Engineer: The target is a Roadblock/LAMTOR2 domain-containing protein from the TACK group.

Target sequence: MLSAEEVKKLDEACDKLVEHPKVRFAGVINDRGNMVAGDIKTGIKLYDTDARRKMRFNELVLEHSMRKEDDEILGSISFIASKREKVLMISIPMGEHLIIISAEPDSSVSEITGLCGKLFGL

Starting minibinder: SEIKKKVAEAIEKTEEAIEEVKDKLKTGNRKKVYELVVEFFYEAVELFFELKEELKKVKKGEESDLSAEEIRSIMRYYVHFLRFLIRVANRLV

Analyst: All structures and outcomes here are computed predictions, untested by experiment.

Engineer: The first candidate is Ile86Leu, in binder helix 3, where isoleucine rests against target Met55 and Glu59. What happens?

Analyst: It ranks about the same, so the starting design remains the parent, the design we build on. Leucine keeps target Met55 and trades Glu59 for Arg56, apparently an even exchange.

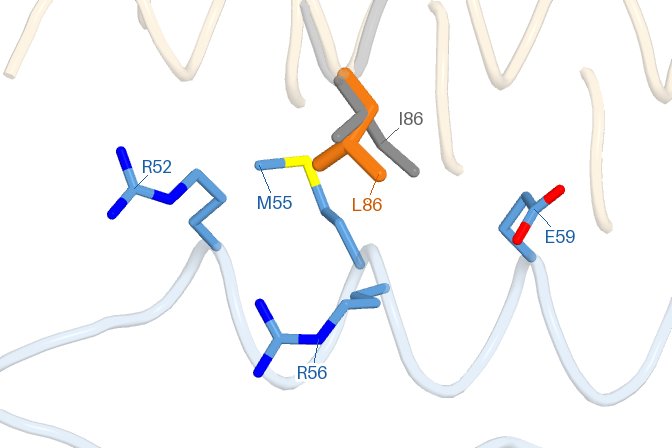
Ile86Leu, with the old side chain gray, the new one orange, and target Arg52, Met55, Arg56 and Glu59 blue. Dashes in these pictures mark polar contacts in a single prediction; the text goes by what most predictions agree on, which may be fewer bonds.

Engineer: What about Tyr34Gln/Glu46Asp/Phe49Asp in helix 2? Binder Tyr34 grazes target Ala51, the glutamate grazes target Arg32, and the phenylalanine lies against target Arg32 and Leu62.

Analyst: That ranks far worse, with no reliable placement of the binder. Putting a charge where a ring covered target Leu62 is a plausible cause, but the three mutations aren't separated.

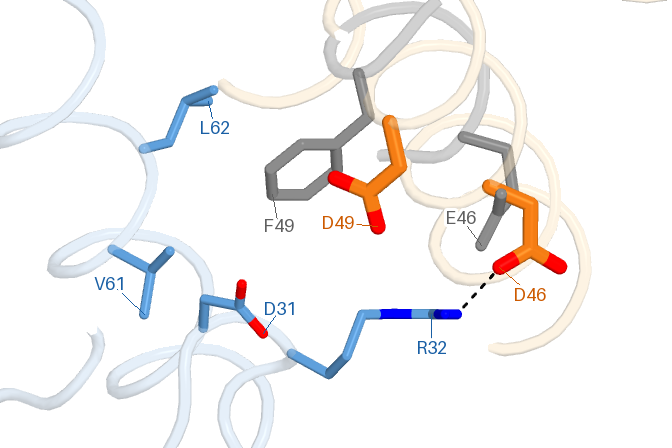
Phe49Asp and Glu46Asp with target Asp31, Arg32, Val61 and Leu62.

Engineer: And Phe48His/Arg72His/Ala89Ser? Binder Phe48, in helix 2, contacts target Leu62 and Ser65. In helix 3, the arginine touches target Met66 and forms a salt bridge with Glu69, while the alanine skims target Arg52 and Met55.

Analyst: Predicted binding is greatly diminished, and again no trustworthy complex emerges. Giving up a hydrophobic ring and a dependable positive charge together may be too costly.

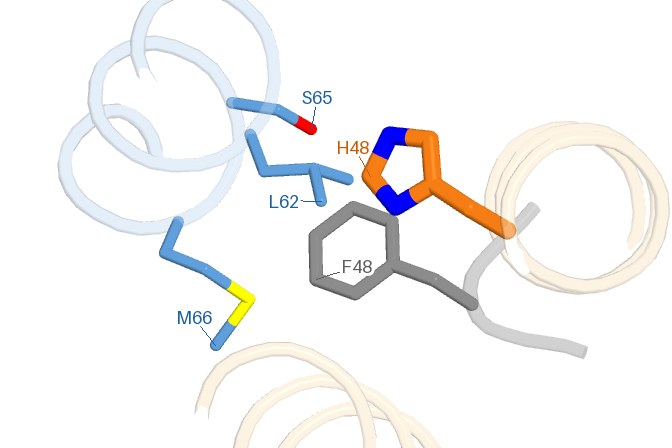
Phe48His with target Leu62, Ser65 and Met66.

Engineer: How does Tyr34Phe/Glu46Met fare? The old residues only brush target Ala51 and Arg32, respectively.

Analyst: It ranks level with the parent and isn't kept. Binder Phe34 settles against target Ala51 and Arg52, while the methionine finds no stable partner. Binder Leu55 and Val79 lose contacts, perhaps cancelling any gain.

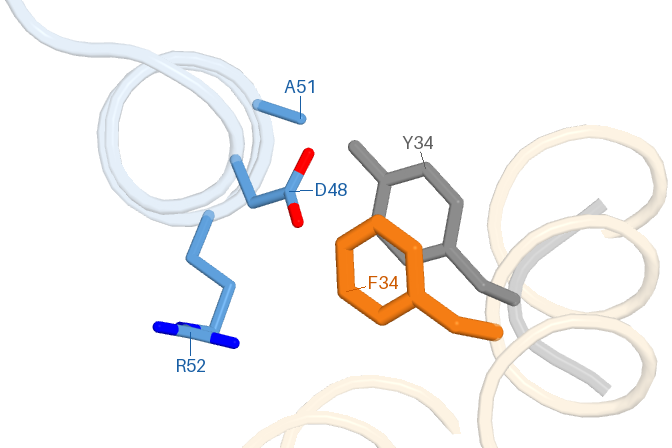
Tyr34Phe with target Asp48, Ala51 and Arg52.

Engineer: Next is Tyr42Phe/Phe49Tyr, both in helix 2. Binder Tyr42 lightly touches target Lys54, Met55 and Asn58, and binder Phe49 covers target Arg32 and Leu62.

Analyst: This ranks better and becomes the parent. Binder Phe42 packs against target Lys54 and Met55. Binder Tyr49 keeps the old ring's partners, adds target Val61 and hydrogen bonds to target Asn58. Removing a hydroxyl may suit the methionine's greasy surface, while adding one supplies a polar partner for the asparagine. Either or both could explain the gain.

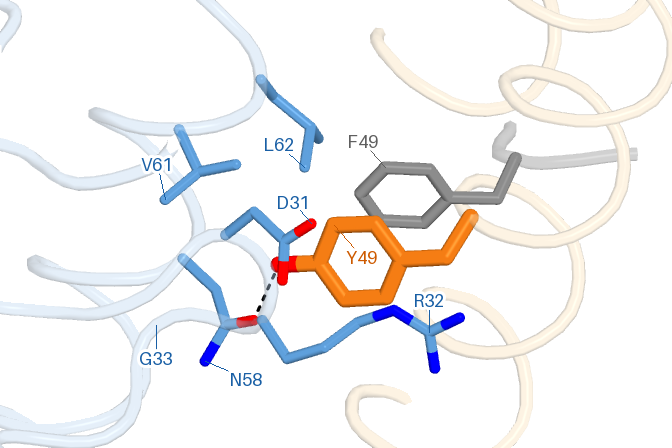
Phe49Tyr with target Arg32, Asn58, Val61 and Leu62.

Engineer: What does Tyr34Trp/Lys52Glu do? In helix 2 of this parent, the tyrosine leans on target Arg52, and the lysine touches and hydrogen bonds to target Ser65.

Analyst: It is predicted to diminish binding sharply. Yet the tryptophan reaches target Ala51, Arg52 and Met55, and the glutamate keeps the hydrogen bond, so contacts explain little. Binder Val93 does lose target Arg52, and the new negative charge may sit poorly near target Asp31.

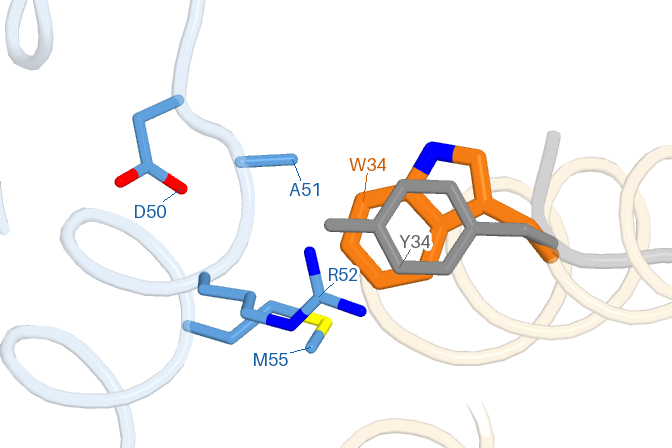
Tyr34Trp with target Asp50, Ala51, Arg52 and Met55.

Engineer: And Glu46Asp/Ile86Leu? Binder Glu46 now has a salt bridge to target Arg32, and the isoleucine still meets target Met55 and Glu59.

Analyst: The pair ranks worse. Aspartate preserves the bridge, and leucine again shifts from target Glu59 to Arg56. Binder Tyr49 swaps its hydrogen bond to target Asn58 for one to the backbone of target Asp31, suggesting that even conservative changes can disturb a useful neighbor.

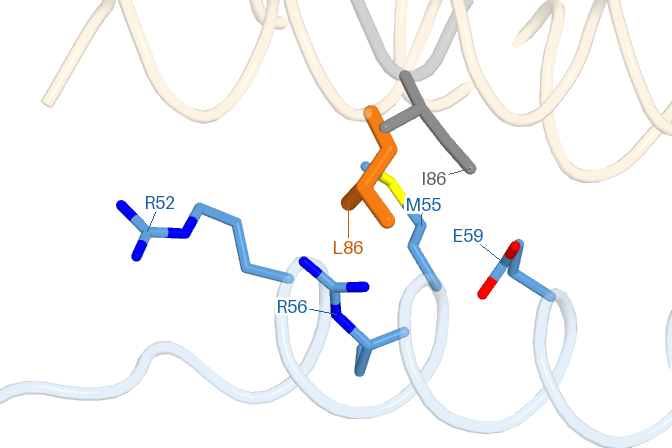
Ile86Leu with target Arg52, Met55, Arg56 and Glu59.

Engineer: Consider Phe42Leu/Arg83Asp. The ring sits on target Lys54 and Met55, and the arginine, in helix 3, pairs with target Glu59.

Analyst: It ranks far worse, and the binder has no convincing docked position. Aspartate would probably repel target Glu59, and leucine offers less surface than the ring, though their shares of the loss are unknown.

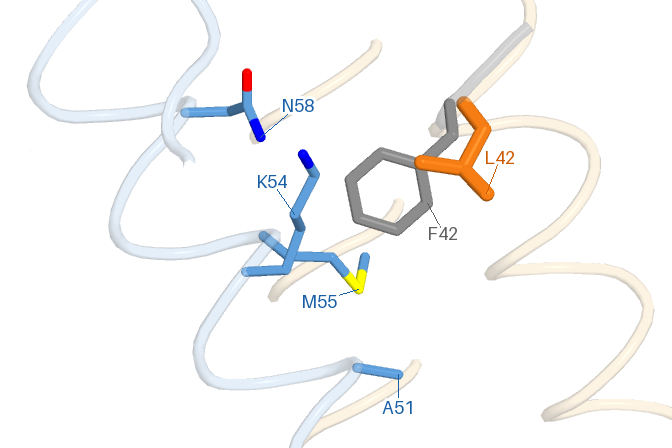
Phe42Leu with target Ala51, Lys54, Met55 and Asn58.

Engineer: What about Asn90Asp? This asparagine, late in helix 3, makes only glancing contact with target Arg52.

Analyst: It is predicted to boost binding and is carried forward. Binder Asp90 forms a salt bridge with target Arg56. The side chain hardly changes size, so the likely benefit is a negative charge beside two target arginines.

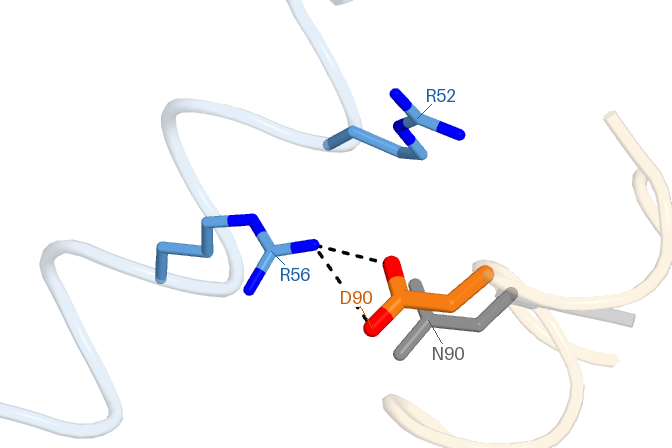
Asn90Asp with target Arg52 and Arg56.

Engineer: How does Ile86Leu alone do on this parent? Isoleucine's partners are still target Met55 and Glu59.

Analyst: Here it ranks worse. Leucine keeps both and adds target Arg56, while binder Val79 loses target Met66. The same mutation was neutral in the starting design, so its cost seems to depend on the surrounding fit.

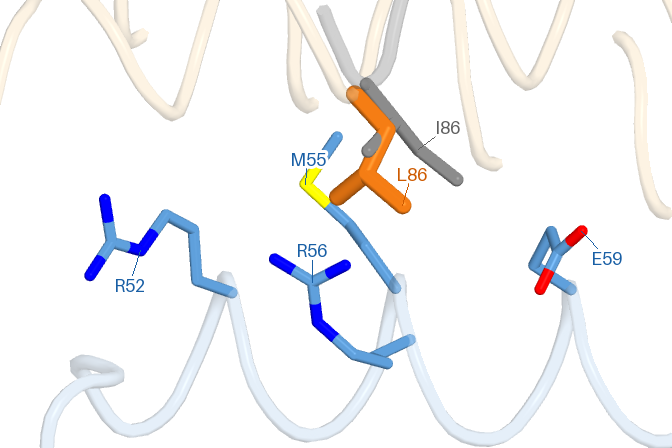
Ile86Leu with target Arg52, Met55, Arg56 and Glu59.

Engineer: Next comes Val79Trp/Arg83Asn/Ile86Arg, all in helix 3. Valine contacts target Leu62 and Met66, arginine bridges to target Glu59, and isoleucine touches target Met55 and Glu59.

Analyst: The ranking is essentially unchanged, and the parent stays. Binder Asn83 nearly lets go of target Glu59, but binder Arg86 takes over the salt bridge, albeit near the like charge of target Arg56. Tryptophan spreads over target Glu59, Leu62 and Glu63. Gains and losses plausibly balance.

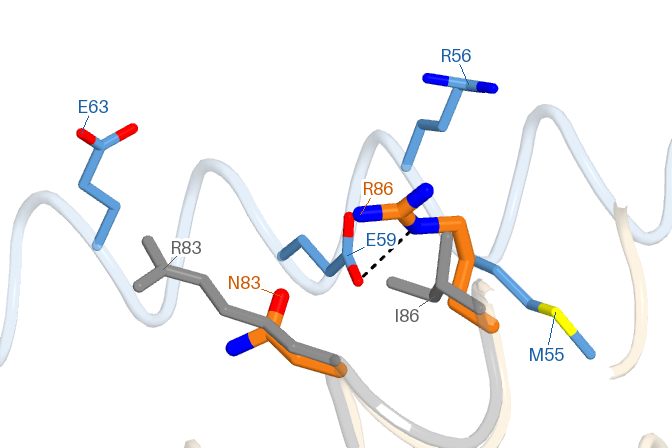
Ile86Arg and Arg83Asn with target Met55, Arg56, Glu59 and Glu63.

Engineer: And Tyr49Arg/Val79Leu? Tyrosine lies against target Arg32, Val61 and Leu62 and bonds to Asn58, while valine meets target Leu62 and Met66.

Analyst: It roughly ties with the parent and is set aside. Binder Arg49 keeps the hydrogen bond to target Asn58 and adds one to the backbone of target Asp31. That may offset lost hydrophobic contact and the nearby positive charge of target Arg32. The new leucine touches target Leu62 and Glu63 and could also compensate.

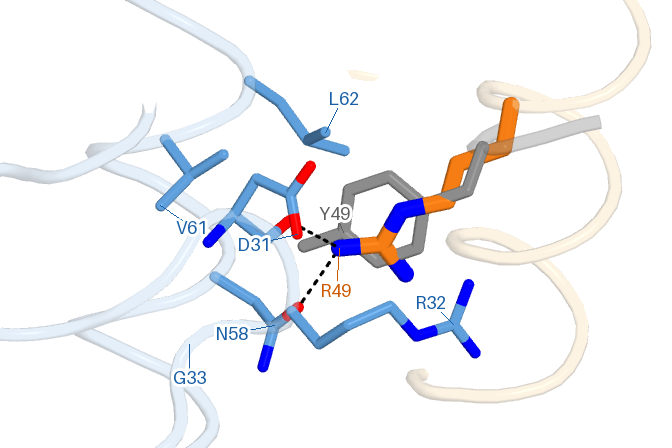
Tyr49Arg with target Asp31, Arg32, Asn58, Val61 and Leu62.

Engineer: What does Val93Asp do? The valine, in the binder's terminal loop, rests on target Arg52.

Analyst: Predicted binding hardly moves, so valine stays. Aspartate makes a salt bridge with that arginine, but at a presumably mobile chain end this may be worth no more than the packing it replaces.

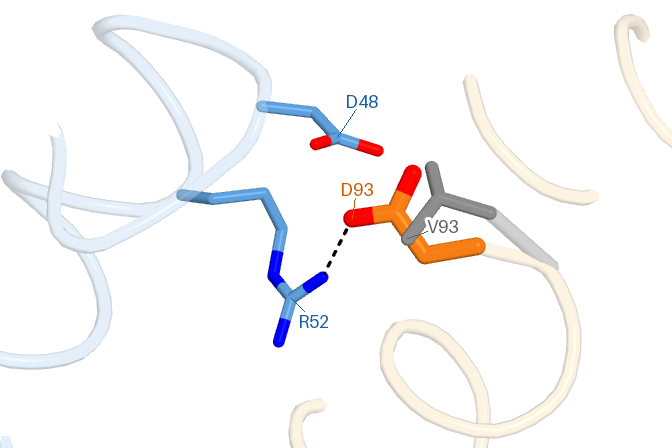
Val93Asp with target Asp48 and Arg52.

Engineer: How about Tyr49Asn/Leu85Tyr? Binder Tyr49 engages target Arg32, Asn58, Val61 and Leu62, and the helix 3 leucine just skims target Met55.

Analyst: This ranks far worse. Asparagine only grazes target Asp31 and Arg32, and the new tyrosine gains no real contact. Binder Lys59 also loses its salt bridge to target Glu69. Asparagine is probably too short to replace the ring, though the second mutation may contribute.

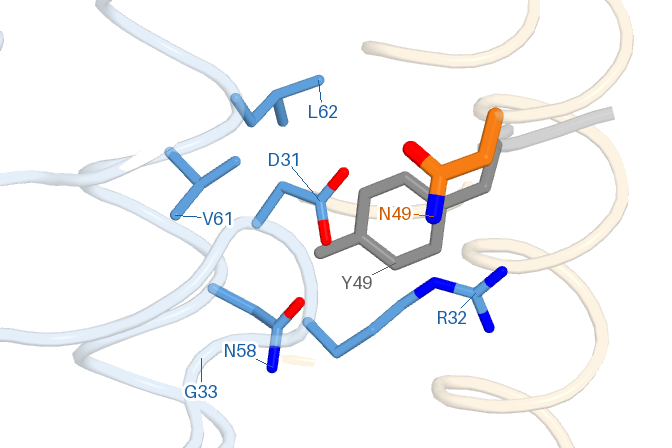
Tyr49Asn with target Asp31, Arg32, Asn58, Val61 and Leu62.

Engineer: And Tyr49Lys alone, starting from those same tyrosine contacts?

Analyst: It is predicted to diminish binding greatly. Lysine lies against target Arg32, positive beside positive, without the contacts to target Asn58, Val61 or Leu62. Arginine brought the same charge here but made hydrogen bonds, which may be why its candidate held level.

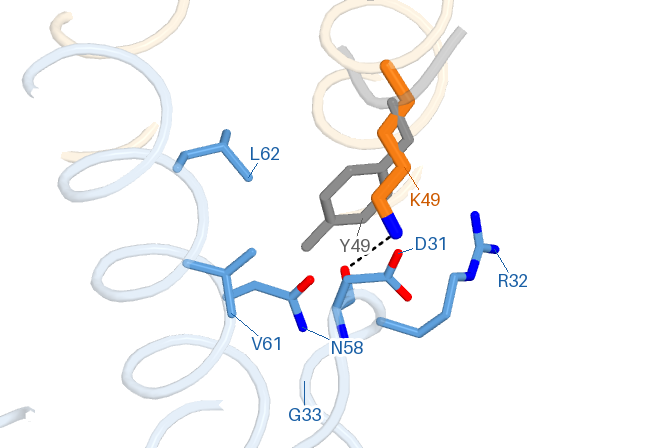
Tyr49Lys with target Arg32, Asn58, Val61 and Leu62.

Engineer: What happens with Phe48Met? The ring now spans target Leu62, Ser65 and Met66.

Analyst: The candidate ranks worse. Methionine retains only target Leu62. Being hydrophobic seems insufficient here, with the breadth of the ring needed to cover this stretch of target helix.

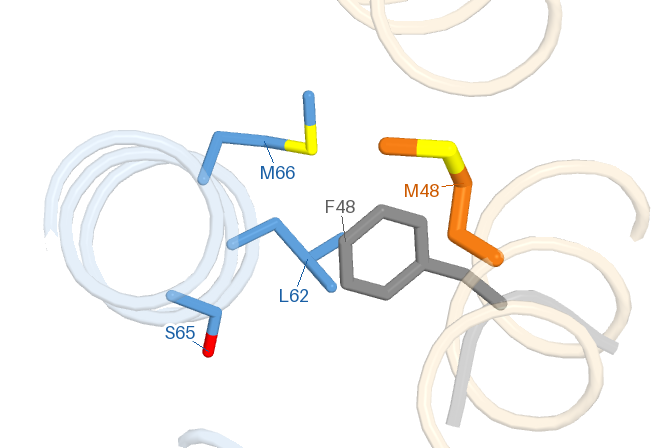
Phe48Met with target Leu62, Ser65 and Met66.

Engineer: Next is Leu82Tyr, in helix 3, where leucine touches target Leu62.

Analyst: That ranks far worse. Tyrosine still touches target Leu62, and binder Tyr34 loses target Arg52, which hardly explains so large a drop. The bigger, more polar side chain may fit poorly between the helices.

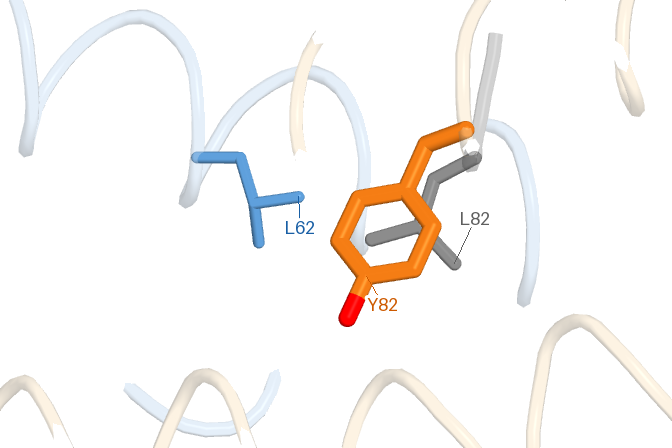
Leu82Tyr with target Leu62.

Engineer: And Phe42Met/Phe48Gly/Met75His? The first ring covers target Lys54 and Met55, the second target Leu62, Ser65 and Met66, and the helix 3 methionine meets target Met66.

Analyst: Binding is predicted to diminish. Binder Met42 and Gly48 make only faint contact, while histidine lies against target Ser65 and Met66. Losing both rings probably hurts, though new contacts, including a salt bridge from binder Arg83 to target Glu63, may soften the loss.

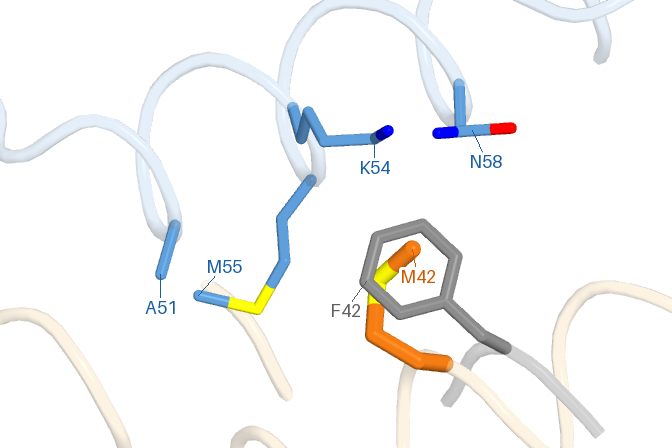
Phe42Met with target Ala51, Lys54, Met55 and Asn58.

Engineer: What about Leu47Phe/Lys52Arg/Val93Gln? The leucine, in helix 2, has no lasting target contact. The lysine hydrogen bonds to target Ser65, and the valine rests on target Arg52.

Analyst: It ranks better and becomes the parent. Binder Arg52 keeps the bond to target Ser65 and also reaches target Asp31, with a salt bridge and a backbone hydrogen bond. Binder Phe47 has no steady target partner, and binder Gln93 keeps valine's contact. Arginine's ability to bond in several directions is the likeliest explanation, but no candidate isolates it.

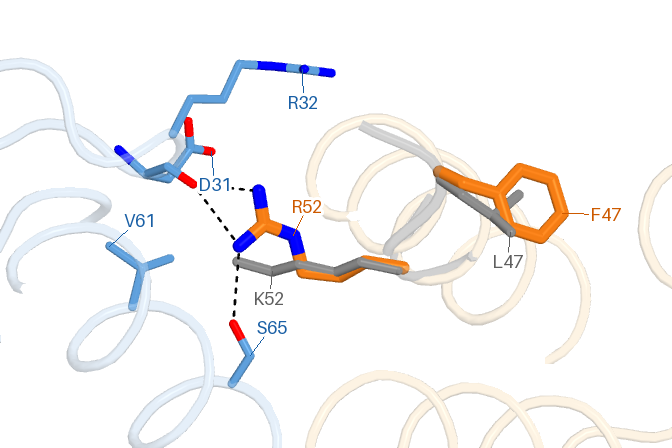
Lys52Arg and Leu47Phe with target Asp31, Arg32, Val61 and Ser65.

Engineer: Which design is best overall?

Analyst: That one, which ranks far better than the start and has a confidently predicted interface. It carries Tyr42Phe/Leu47Phe/Phe49Tyr/Lys52Arg/Asn90Asp/Val93Gln.

Final sequence: SEIKKKVAEAIEKTEEAIEEVKDKLKTGNRKKVYELVVEFFFEAVEFFYELREELKKVKKGEESDLSAEEIRSIMRYYVHFLRFLIRVADRLQ

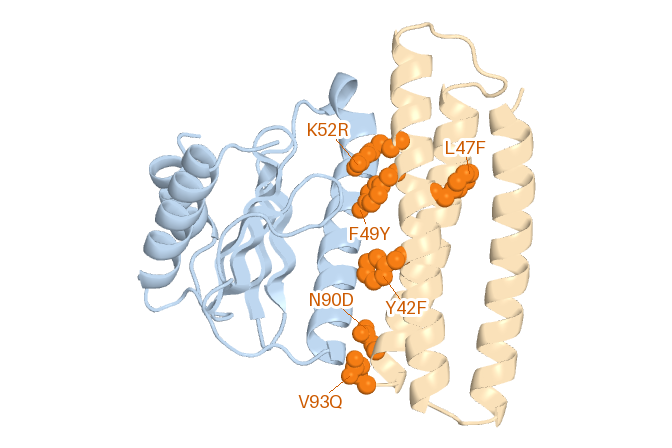
The final complex, with the target pale blue, the binder pale orange and side chains that differ from the start as orange spheres.

Engineer: So what does this target want from a binder?

Analyst: The predictions favor two helices laying hydrophobic side chains along target Met55, Leu62 and Met66. Binder helix 2 supplies the rings of Phe41, Phe42, Phe48 and Tyr49, the last also hydrogen bonding to target Asn58. Binder helix 3 adds the nonaromatic Met75, Val79, Leu82 and Ile86.

Around that strip, they favor complementary charges. Binder Arg52 meets target Asp31, binder Arg83 meets target Glu59, and binder Lys59 and Arg72 meet target Glu69. Binder Glu46 pairs with target Arg32. Binder Asp90, the only isolated gain, pairs with target Arg56 when introduced and with target Arg52 in the final design.

They disfavor lysine at binder position 49, methionine at 48, tyrosine at 82 and, in the later design, leucine at 86. Combined mutations also warn, less directly, against short polar residues at 49, losing the ring at 42, and acids at 52 or 83. Overall, the predictions favor adding polar partners while keeping the aromatic packing intact.